The target is the KANL3/Tex30 alpha/beta hydrolase-like domain-containing protein from Actinomycetes.

Target sequence: MTVAEAVGSALGIPVLRLDFPARLAGRRAPDRAPVAVAHVHEQAAAFCAEHRIEPDALLLGGRSYGGRMCSMAVAEGLPCAGLALLSYPLHPPGKPERLRVEHFGALVVPVLWVSGERDPFGRPDEVDAHVGAIPGPVTRVHLPGAHDVRGKDAEVAAAVVDWAARL

Starting antibody Fv, numbered sequentially along each of VH and VL: VH: EVQLQQSGPELVKPGASVKMSCKASGYTFILYDIHWNKQSHGKSLEWIGYIDTYDGDTGYNHKFKGKATLTVDKSSSTAYMDVRTLTSEDSAVYYCGRETHGVLTYWGQGTTLTVSS VL: DVLMTQTPLSLPVSLGDQASISCRSSQTVSVYNGKYFLEWYLQKPGQSPKLLIYKASNRYSGVPDRFSGSGSGTDFTLKISRVEAEDLGVYYCFQDTNNIFTFGGGTKLEIK

Predicted structure:
């Protein structure tokens, strides 16, 4: 059971798990950001329409690249009730100067931040240095592990459920 | 309102270089890619390339790689195109444009480049 | 390199006529969620191009419903059901194949 499916089951709500086209086709490189962000907007709108969900009641989020694209969509103004960032890639491994934080000032919704303690894409001290730029209330959860937080899907799902219940 | 204000006309000699600007306003610059396009007098549009305004990554039409260089200045919300080793074939109107979710949506007014000996 | 063949190069019409413009790509245009990355633009004399149709069939905001786009794969069509004077100018298709973008050669819509 995926994190998304576990959260949906625990909260009794419909859930949509997004896959980006480059990933579905097995391509190595991700889609360009504008294409991926467009996909988030389109799928969020279709999901809200299909399930008759008010846009500002939508919970949005993702792991790594997918989470970053969701945060870019929110920075553009995509309405949602909260944004869950799972293993957000602050920078490529070995390139800490290539920060992906410049849009954080536009994130005015509640944010859940779940990251591994040894994540080479962003250590806890690096996360601490940058999440203060997010105007929305930020909930931080640190888990043992690296970028994929392998073997911790239940703990990630529980963190999302607990956070969502308090919204 | 989204606006792309391009720099003024250029008259230059063959062999020189020119750097044109495209100043964006009315939106958050780093969220949308900028494209550049060429149109010689009486001819069709040609795509030159794009630049990701967030991280500076570029993609170029093969015909313009090495000829055109795309850059951005985030602090001034300005995209630049540098065209080197100019010839009369580079005489054209050059347009910048903003991509919205994979679609080139907004266009600047164009910069006329005249390369004349 | 992707080639876009746009036909006809010139399309003389009378006001009120139907008009049809074709673009053919040498390779399948990129598709995302069933939507092809192909746009149509109108460039009036002395103006920047303006977006009419995006992702093959979607009218951009403010574009009259007499404009419609269709097609898939390599073959795309723009139709104007009743040409008006404001529709005159040069039409361009524009495609994305694996992040390499190409304009068609243009079609001049003009009065007979």
């Amino acid at each position: 059971m995926t994190v998304a499916e576990a959260v949906g089951s625990a909260l009794g709500i419909p859930v949509l798990r997004l896959d980006f086209p480059a990933r579905l086709a097995g391509r190595r490189a991700p889609d360009r950001a504008p294409v991926a962000v467009a996909h988030v907007h389109e799928q969020a709108a279709a999901f809200c329409a299909e399930h008759r969900i008010e846009p500002d009641a939508l919970l949005l989020g993702g792991r790594s690249y997918g989470g970053r694209m969701c945060s870019m969509a929110v920075a553009e103004g995509l309405p949602c009730a909260g944004l869950a960032l799972l293993s957000y890639p602050l920078h490529p491994p070995g390139k800490p100067e290539r920060l992906r934080v410049e849009h954080f000032g536009a994130l005015v919704v509640p944010v859940l931040w779940v990251s591994g303690e040894r994540d080479p894409f962003g250590r806890p001290d690096e996360v601490d240095a940058h999440v203060g730029a997010i105007p929305g209330p930020v909930t931080r959860v640190h888990l043992p592990g690296a970028h994929d937080v392998r073997g911790k899907d239940a703990e990630v799902a529980a963190a999302v459920v607990d956070w969502a219940a308090r919204l | 309102e989204v606006q792309l204000q391009q720099s003024g006309p250029e008259l230059v000699k063959p062999g020189a270089s020119v750097k044109m600007s495209c100043k964006a306003s009315g939106y958050t610059f780093i969220l949308y890619d900028i494209h550049w396009n060429k149109q010689s007098h009486g001819k069709s549009l040609e795509w030159i390339g794009y630049i990701d305004t967030y991280d500076g990554d570029t993609g170029y039409n093969h015909k313009f790689k090495g000829k055109a260089t795309l850059t951005v200045d985030k602090s001034s919300s300005t995209a630049y195109m540098d065209v080197r080793t100019l010839t009369s074939e580079d005489s054209a109107v050059y347009y910048c444009g903003r991509e919205t979710h994979g679609v080139l949506t907004y266009w600047g007014q164009g910069t006329t480049l005249t390369v004349s000996s | 390199d992707v080639l876009m063949t746009q036909t006809p190069l010139s399309l003389p019409v009378s006001l009120g006529d139907q008009a049809s413009i074709s673009c053919r790509s040498s390779q399948t245009v990129s598709v995302y969620n069933g939507k092809y990355f192909l746009e149509w633009y109108l460039q009036k004399p002395g103006q920047s191009p303006k977006l009419l149709i995006y992702k093959a069939s979607n009218r951009y905001s403010g574009v009259p419903d007499r404009f419609s786009g269709s097609g898939s794969g390599t073959d795309f069509t723009l139709k104007i059901s009743r040409v008006e004077a404001e529709d005159l100018g040069v039409y361009y298709c524009f495609q994305d194949t694996n992040n390499i973008f190409t304009f068609g050669g243009g079609t001049k819509l003009e009065i007979k």

All structures and binding changes here are computed predictions, not laboratory measurements.

With VH Y50→F, is binding to the target tightened or loosened?

Prediction: Loosened, by the look of it. In the starting design, our incumbent, this CDR-H2 tyrosine rests against target R32, and phenylalanine does the same. The substitution removes only the hydroxyl, which may suit the polar surroundings of an arginine, but the contacts themselves do not explain the loss. Tyrosine stays.

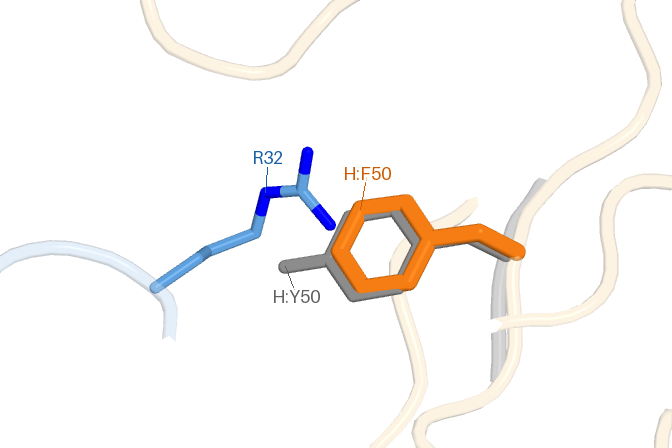
VH Y50→F beside target R32, with the old side chain in gray, the new one in orange and the target's residues in blue. Each close-up shows one of several predicted models, with close polar atoms joined by dashes; the text follows the consensus of the predictions, so the two can differ.

How does VH Y32→W fare against the target, compared with the incumbent?

Prediction: It fares far worse. The tyrosine, in CDR-H1, lies against E76 on a target helix. With tryptophan, the complex cannot be modelled reliably, so there are no new contacts to read. The larger double ring may not fit, and it lacks the hydroxyl that tyrosine can offer a carboxylate.

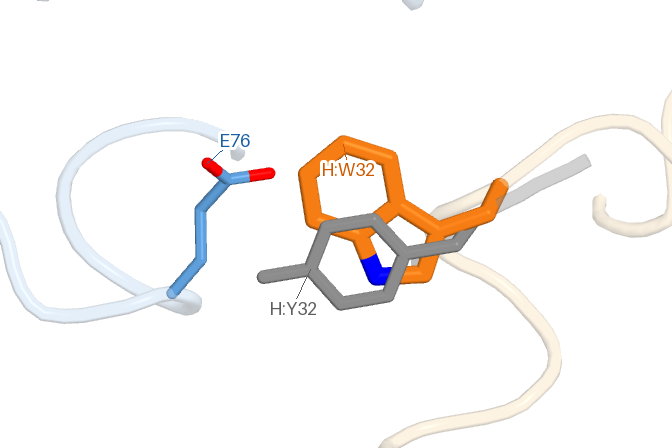
VH Y32→W beside target E76.

Does VH Y50→W reduce binding to the target?

Prediction: Yes, it reduces it sharply. The tyrosine's contact with target R32 gives way to an uncertain binding arrangement. Tryptophan often stacks well on arginine, but it needs room. Since phenylalanine also falls short, this position seems to want both the size and the hydroxyl of tyrosine.

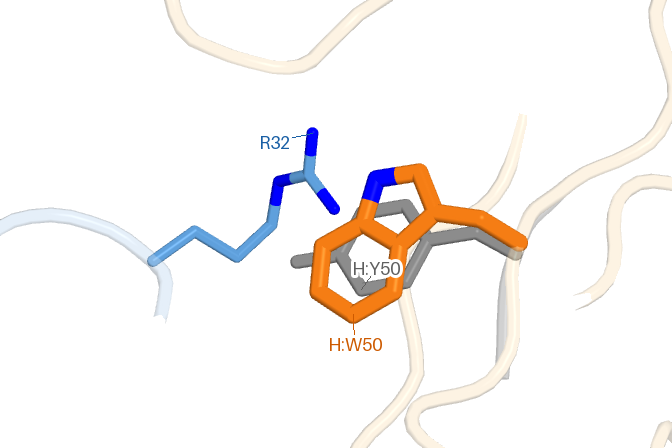
VH Y50→W beside target R32.

Does VH D33→K make this binder stickier to the target?

Prediction: No, much less sticky. The CDR-H1 aspartate forms a salt bridge with target R32 and touches target P34. The lysine candidate finds no dependable placement on the target. A likely reason is that it sets a positive charge next to the arginine's own, although reversing a charge cannot tell us whether the original charge is needed.

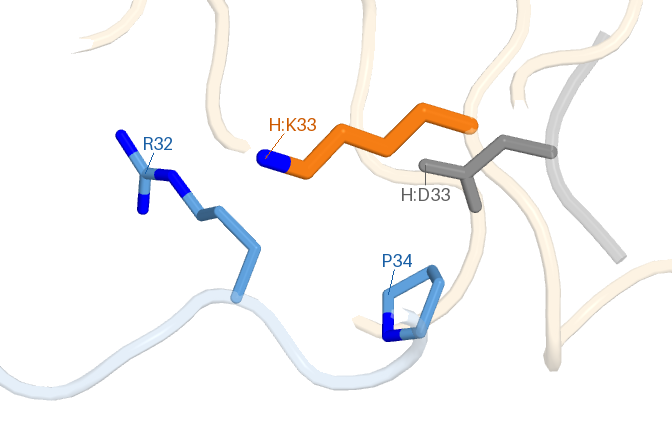
VH D33→K with target R32 and P34.

With VH Y54→E, is binding tightened or loosened?

Prediction: Greatly loosened, it appears. This CDR-H2 tyrosine nestles among target M72, R100, E102 and H103, hydrogen bonding to H103 and to the backbone of target V101 and E102. With glutamate, no trustworthy complex emerges. A flexible acid probably cannot replace the ring's broad surface or its hydroxyl, and it brings negative charge close to target E102.

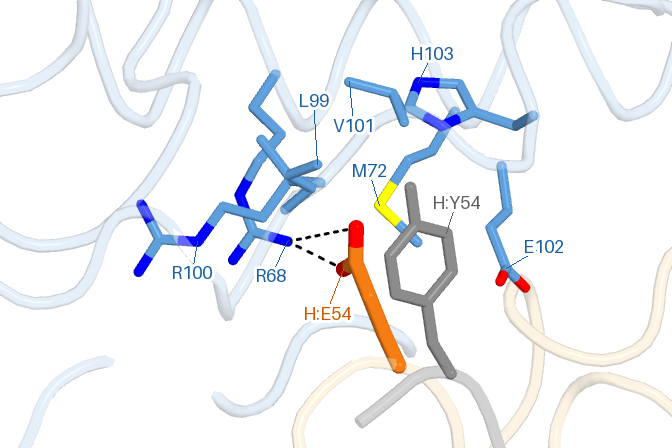
VH Y54→E with target M72, R100, V101, E102, H103 and their neighbours.

How does VH L31→I compare with the incumbent?

Prediction: It does far worse. The CDR-H1 leucine sits against a helical patch made of target M72, A75 and E76, whereas isoleucine leaves the binding geometry in doubt. The two are isomers, equally greasy, but isoleucine branches closer to the backbone. That suggests shape matters here as well as hydrophobicity.

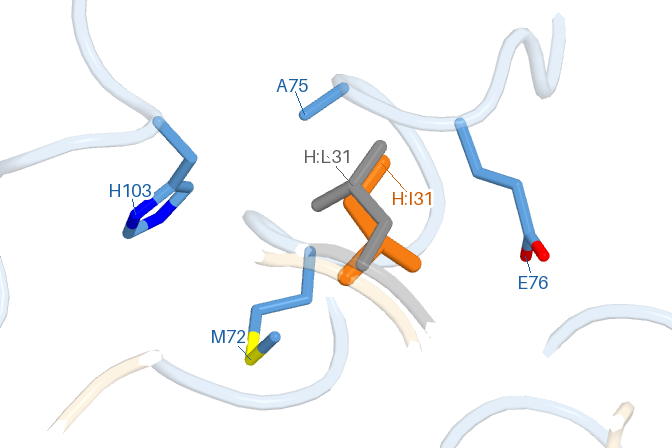
VH L31→I with target M72, A75, E76 and H103.

Does VH E99→Q weaken binding to the target?

Prediction: Yes, it weakens it greatly. The glutamate, in CDR-H3, makes a salt bridge with target R32 and leans on target P34. Glutamine has nearly the same shape but no charge, and with it the antibody cannot be placed with any certainty. The natural inference is that the arginine needs a negative partner at this position.

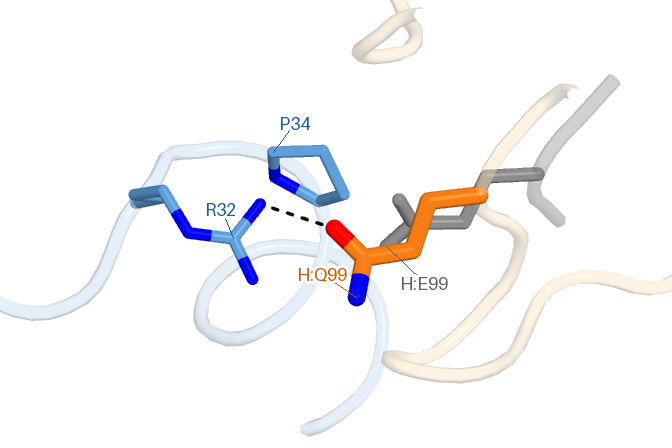
VH E99→Q with target R32 and P34.

Does VL Y32→T make the antibody stickier?

Prediction: Yes, much stickier. The CDR-L1 tyrosine touches target P21, V35 and H39 and hydrogen bonds to the backbone of target V35. Threonine keeps only the contact with target P21, and elsewhere VL N99 loses its hydrogen bond to target R32. These losses do not account for the gain; perhaps the smaller side chain lets the rest of the antibody seat more comfortably. This candidate becomes the incumbent, and VL T32 is carried forward.

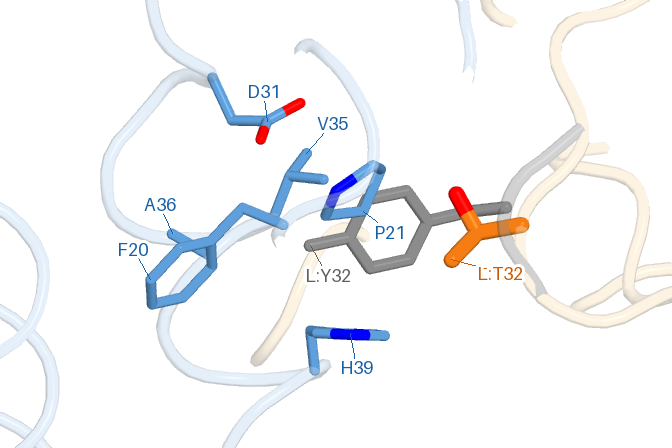
VL Y32→T with target P21, V35, H39 and nearby residues.

With VH D57→S, does the hold on the target tighten or loosen?

Prediction: Seemingly neither. The CDR-H2 aspartate forms a salt bridge with R98 in a target loop, while the short, neutral serine makes no lasting contact. Elsewhere, VL N33 gains a hydrogen bond to target Q43. Either that compensates or the salt bridge contributes little, as is common for charge pairs exposed to water. The incumbent keeps its aspartate.

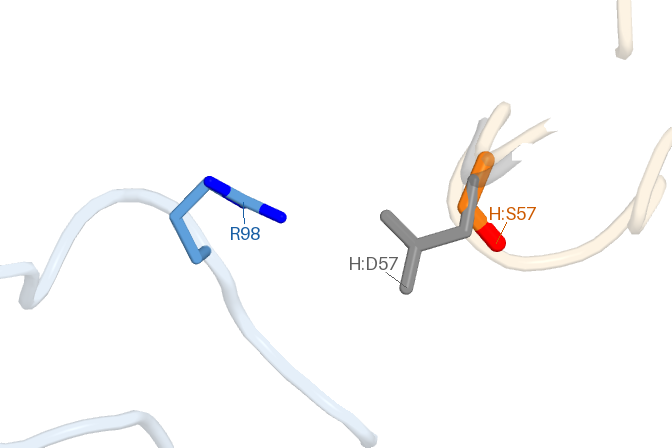
VH D57→S beside target R98.

How does the VH I30→T candidate fare beside the incumbent?

Prediction: It fares much worse. Isoleucine, in CDR-H1, presses against target E102 and H103, while threonine only grazes target M72 and E102. Both side chains branch near the backbone, but threonine is shorter and more polar. The target loop probably needs the extra nonpolar surface to rest on, even though its own residues here are polar.

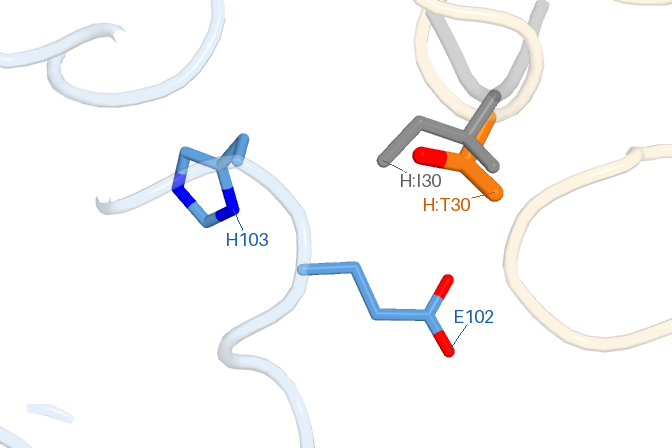
VH I30→T with target E102 and H103.

Does VH D33→Y reduce binding to the target?

Prediction: No, it increases it. The aspartate's salt bridge to target R32 goes, and the tyrosine ring lies against both that arginine and target P34. Meanwhile VL D96 picks up a salt bridge to target R32, VL N99 regains its hydrogen bond to it, and VH Y54 gains contact with target E102, while VL N33 loses a hydrogen bond to target H39.

Aromatic rings pair well with the flat faces of arginine and proline, which plausibly explains the gain. Taken with the lysine candidate, this suggests that VH position 33 can do without a negative charge but does not welcome a positive one. The new incumbent carries VH D33→Y + VL Y32→T.

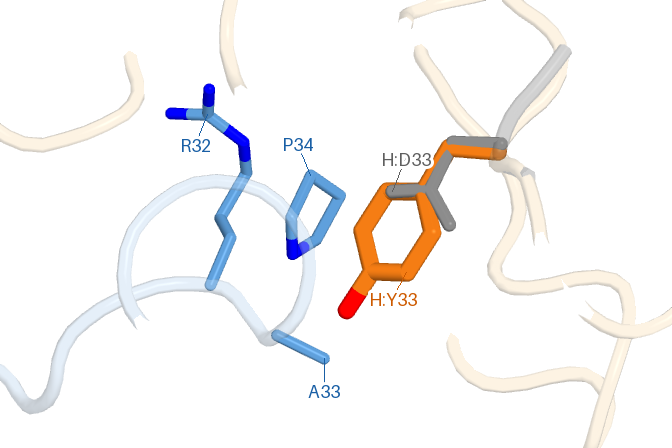
VH D33→Y with target R32, A33 and P34.

Does VH Y54→W make this binder stickier?

Prediction: No, far less sticky. Tryptophan touches target R68 and R100, but gives up the tyrosine's contacts with target M72, E102 and H103, along with its hydrogen bonds to the loop. VH T28 and VH L31 now meet target H103, evidently without making up the difference. With glutamate and tryptophan both faring badly, the site appears to need a ring of tyrosine's size with a hydroxyl at its tip.

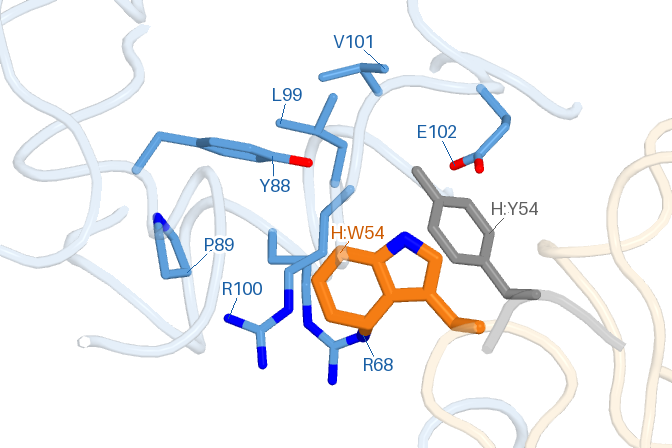
VH Y54→W with target R68, R100, V101, E102 and surrounding residues.

With VL D96→N, is binding tightened or loosened?

Prediction: Neither, by the look of it. The CDR-L3 aspartate has a salt bridge with target R32, which the neutral asparagine merely brushes. Compare the heavy cost of neutralizing VH E99, which faces the same arginine. That test was made in the starting design, but the contrast suggests VH E99 is the main charge partner and VL D96 a dispensable one. The incumbent is unchanged.

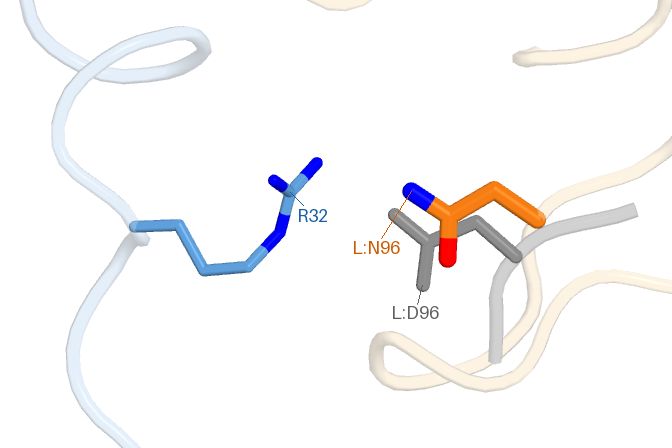
VL D96→N beside target R32.

And how does VL N33→R fare against the target, next to the incumbent?

Prediction: It fares about equally. The CDR-L1 asparagine has only glancing contact with target H39 and Q43. Arginine reaches target L24 as well, but just as lightly, and forms no salt bridge. The position probably lies at the rim of the interface, where extra length and charge count for little. The substitution is not kept.

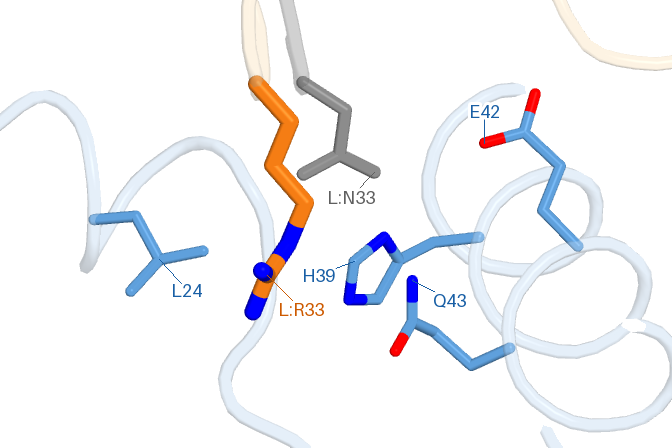
VL N33→R with target L24, H39, E42 and Q43.

The best design overall is therefore VH D33→Y + VL Y32→T. It is predicted to bind far better than the starting antibody, and its interface is modelled with confidence.

Final sequences: VH: EVQLQQSGPELVKPGASVKMSCKASGYTFILYYIHWNKQSHGKSLEWIGYIDTYDGDTGYNHKFKGKATLTVDKSSSTAYMDVRTLTSEDSAVYYCGRETHGVLTYWGQGTTLTVSS VL: DVLMTQTPLSLPVSLGDQASISCRSSQTVSVTNGKYFLEWYLQKPGQSPKLLIYKASNRYSGVPDRFSGSGSGTDFTLKISRVEAEDLGVYYCFQDTNNIFTFGGGTKLEIK

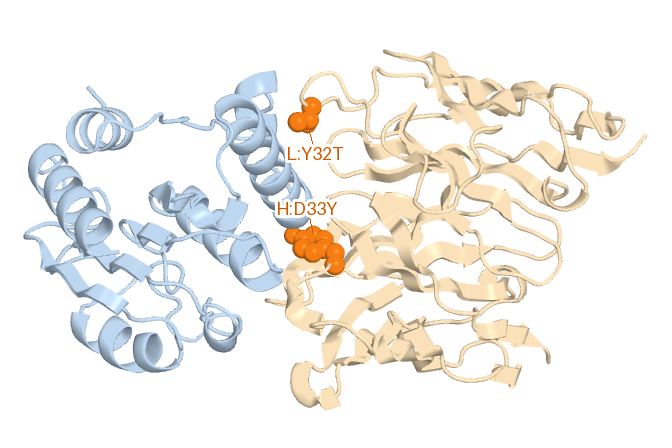
The whole final complex, with the target in pale blue, the binder in pale orange and the side chains that differ from the start as orange spheres.

So what does this target want from a binder? Around target R32 and P34, the predictions favor an acid at VH 99 and tyrosines at VH 33 and VH 50. VL D96, N99 and F101 also meet that arginine, though the charge at VL 96 seems optional. At the target loop from R100 to H103, they favor tyrosine at VH 54, for its fit and hydrogen bonds, with the nonpolar bulk of isoleucine at VH 30. Against the target helix bearing A75 and E76, they favor leucine at VH 31 and tyrosine at VH 32, which hydrogen bonds to target E76 in the final model. Near target P21, they prefer a small threonine to tyrosine at VL 32.

VH H101 also hydrogen bonds to target E76, VL F37 touches target V35, and VH K74 and VL K55 form salt bridges with target E102 and E42 respectively, but their importance is untested. VH 57 and VL 33 appear tolerant of change.

The predictions argue against lysine at VH 33, neutralizing VH E99, and enlarging the tyrosines at VH 32, 50 or 54 to tryptophan. They also disfavor glutamate at VH 54 and even modest changes of shape or polarity at VH 30, 31 and 50.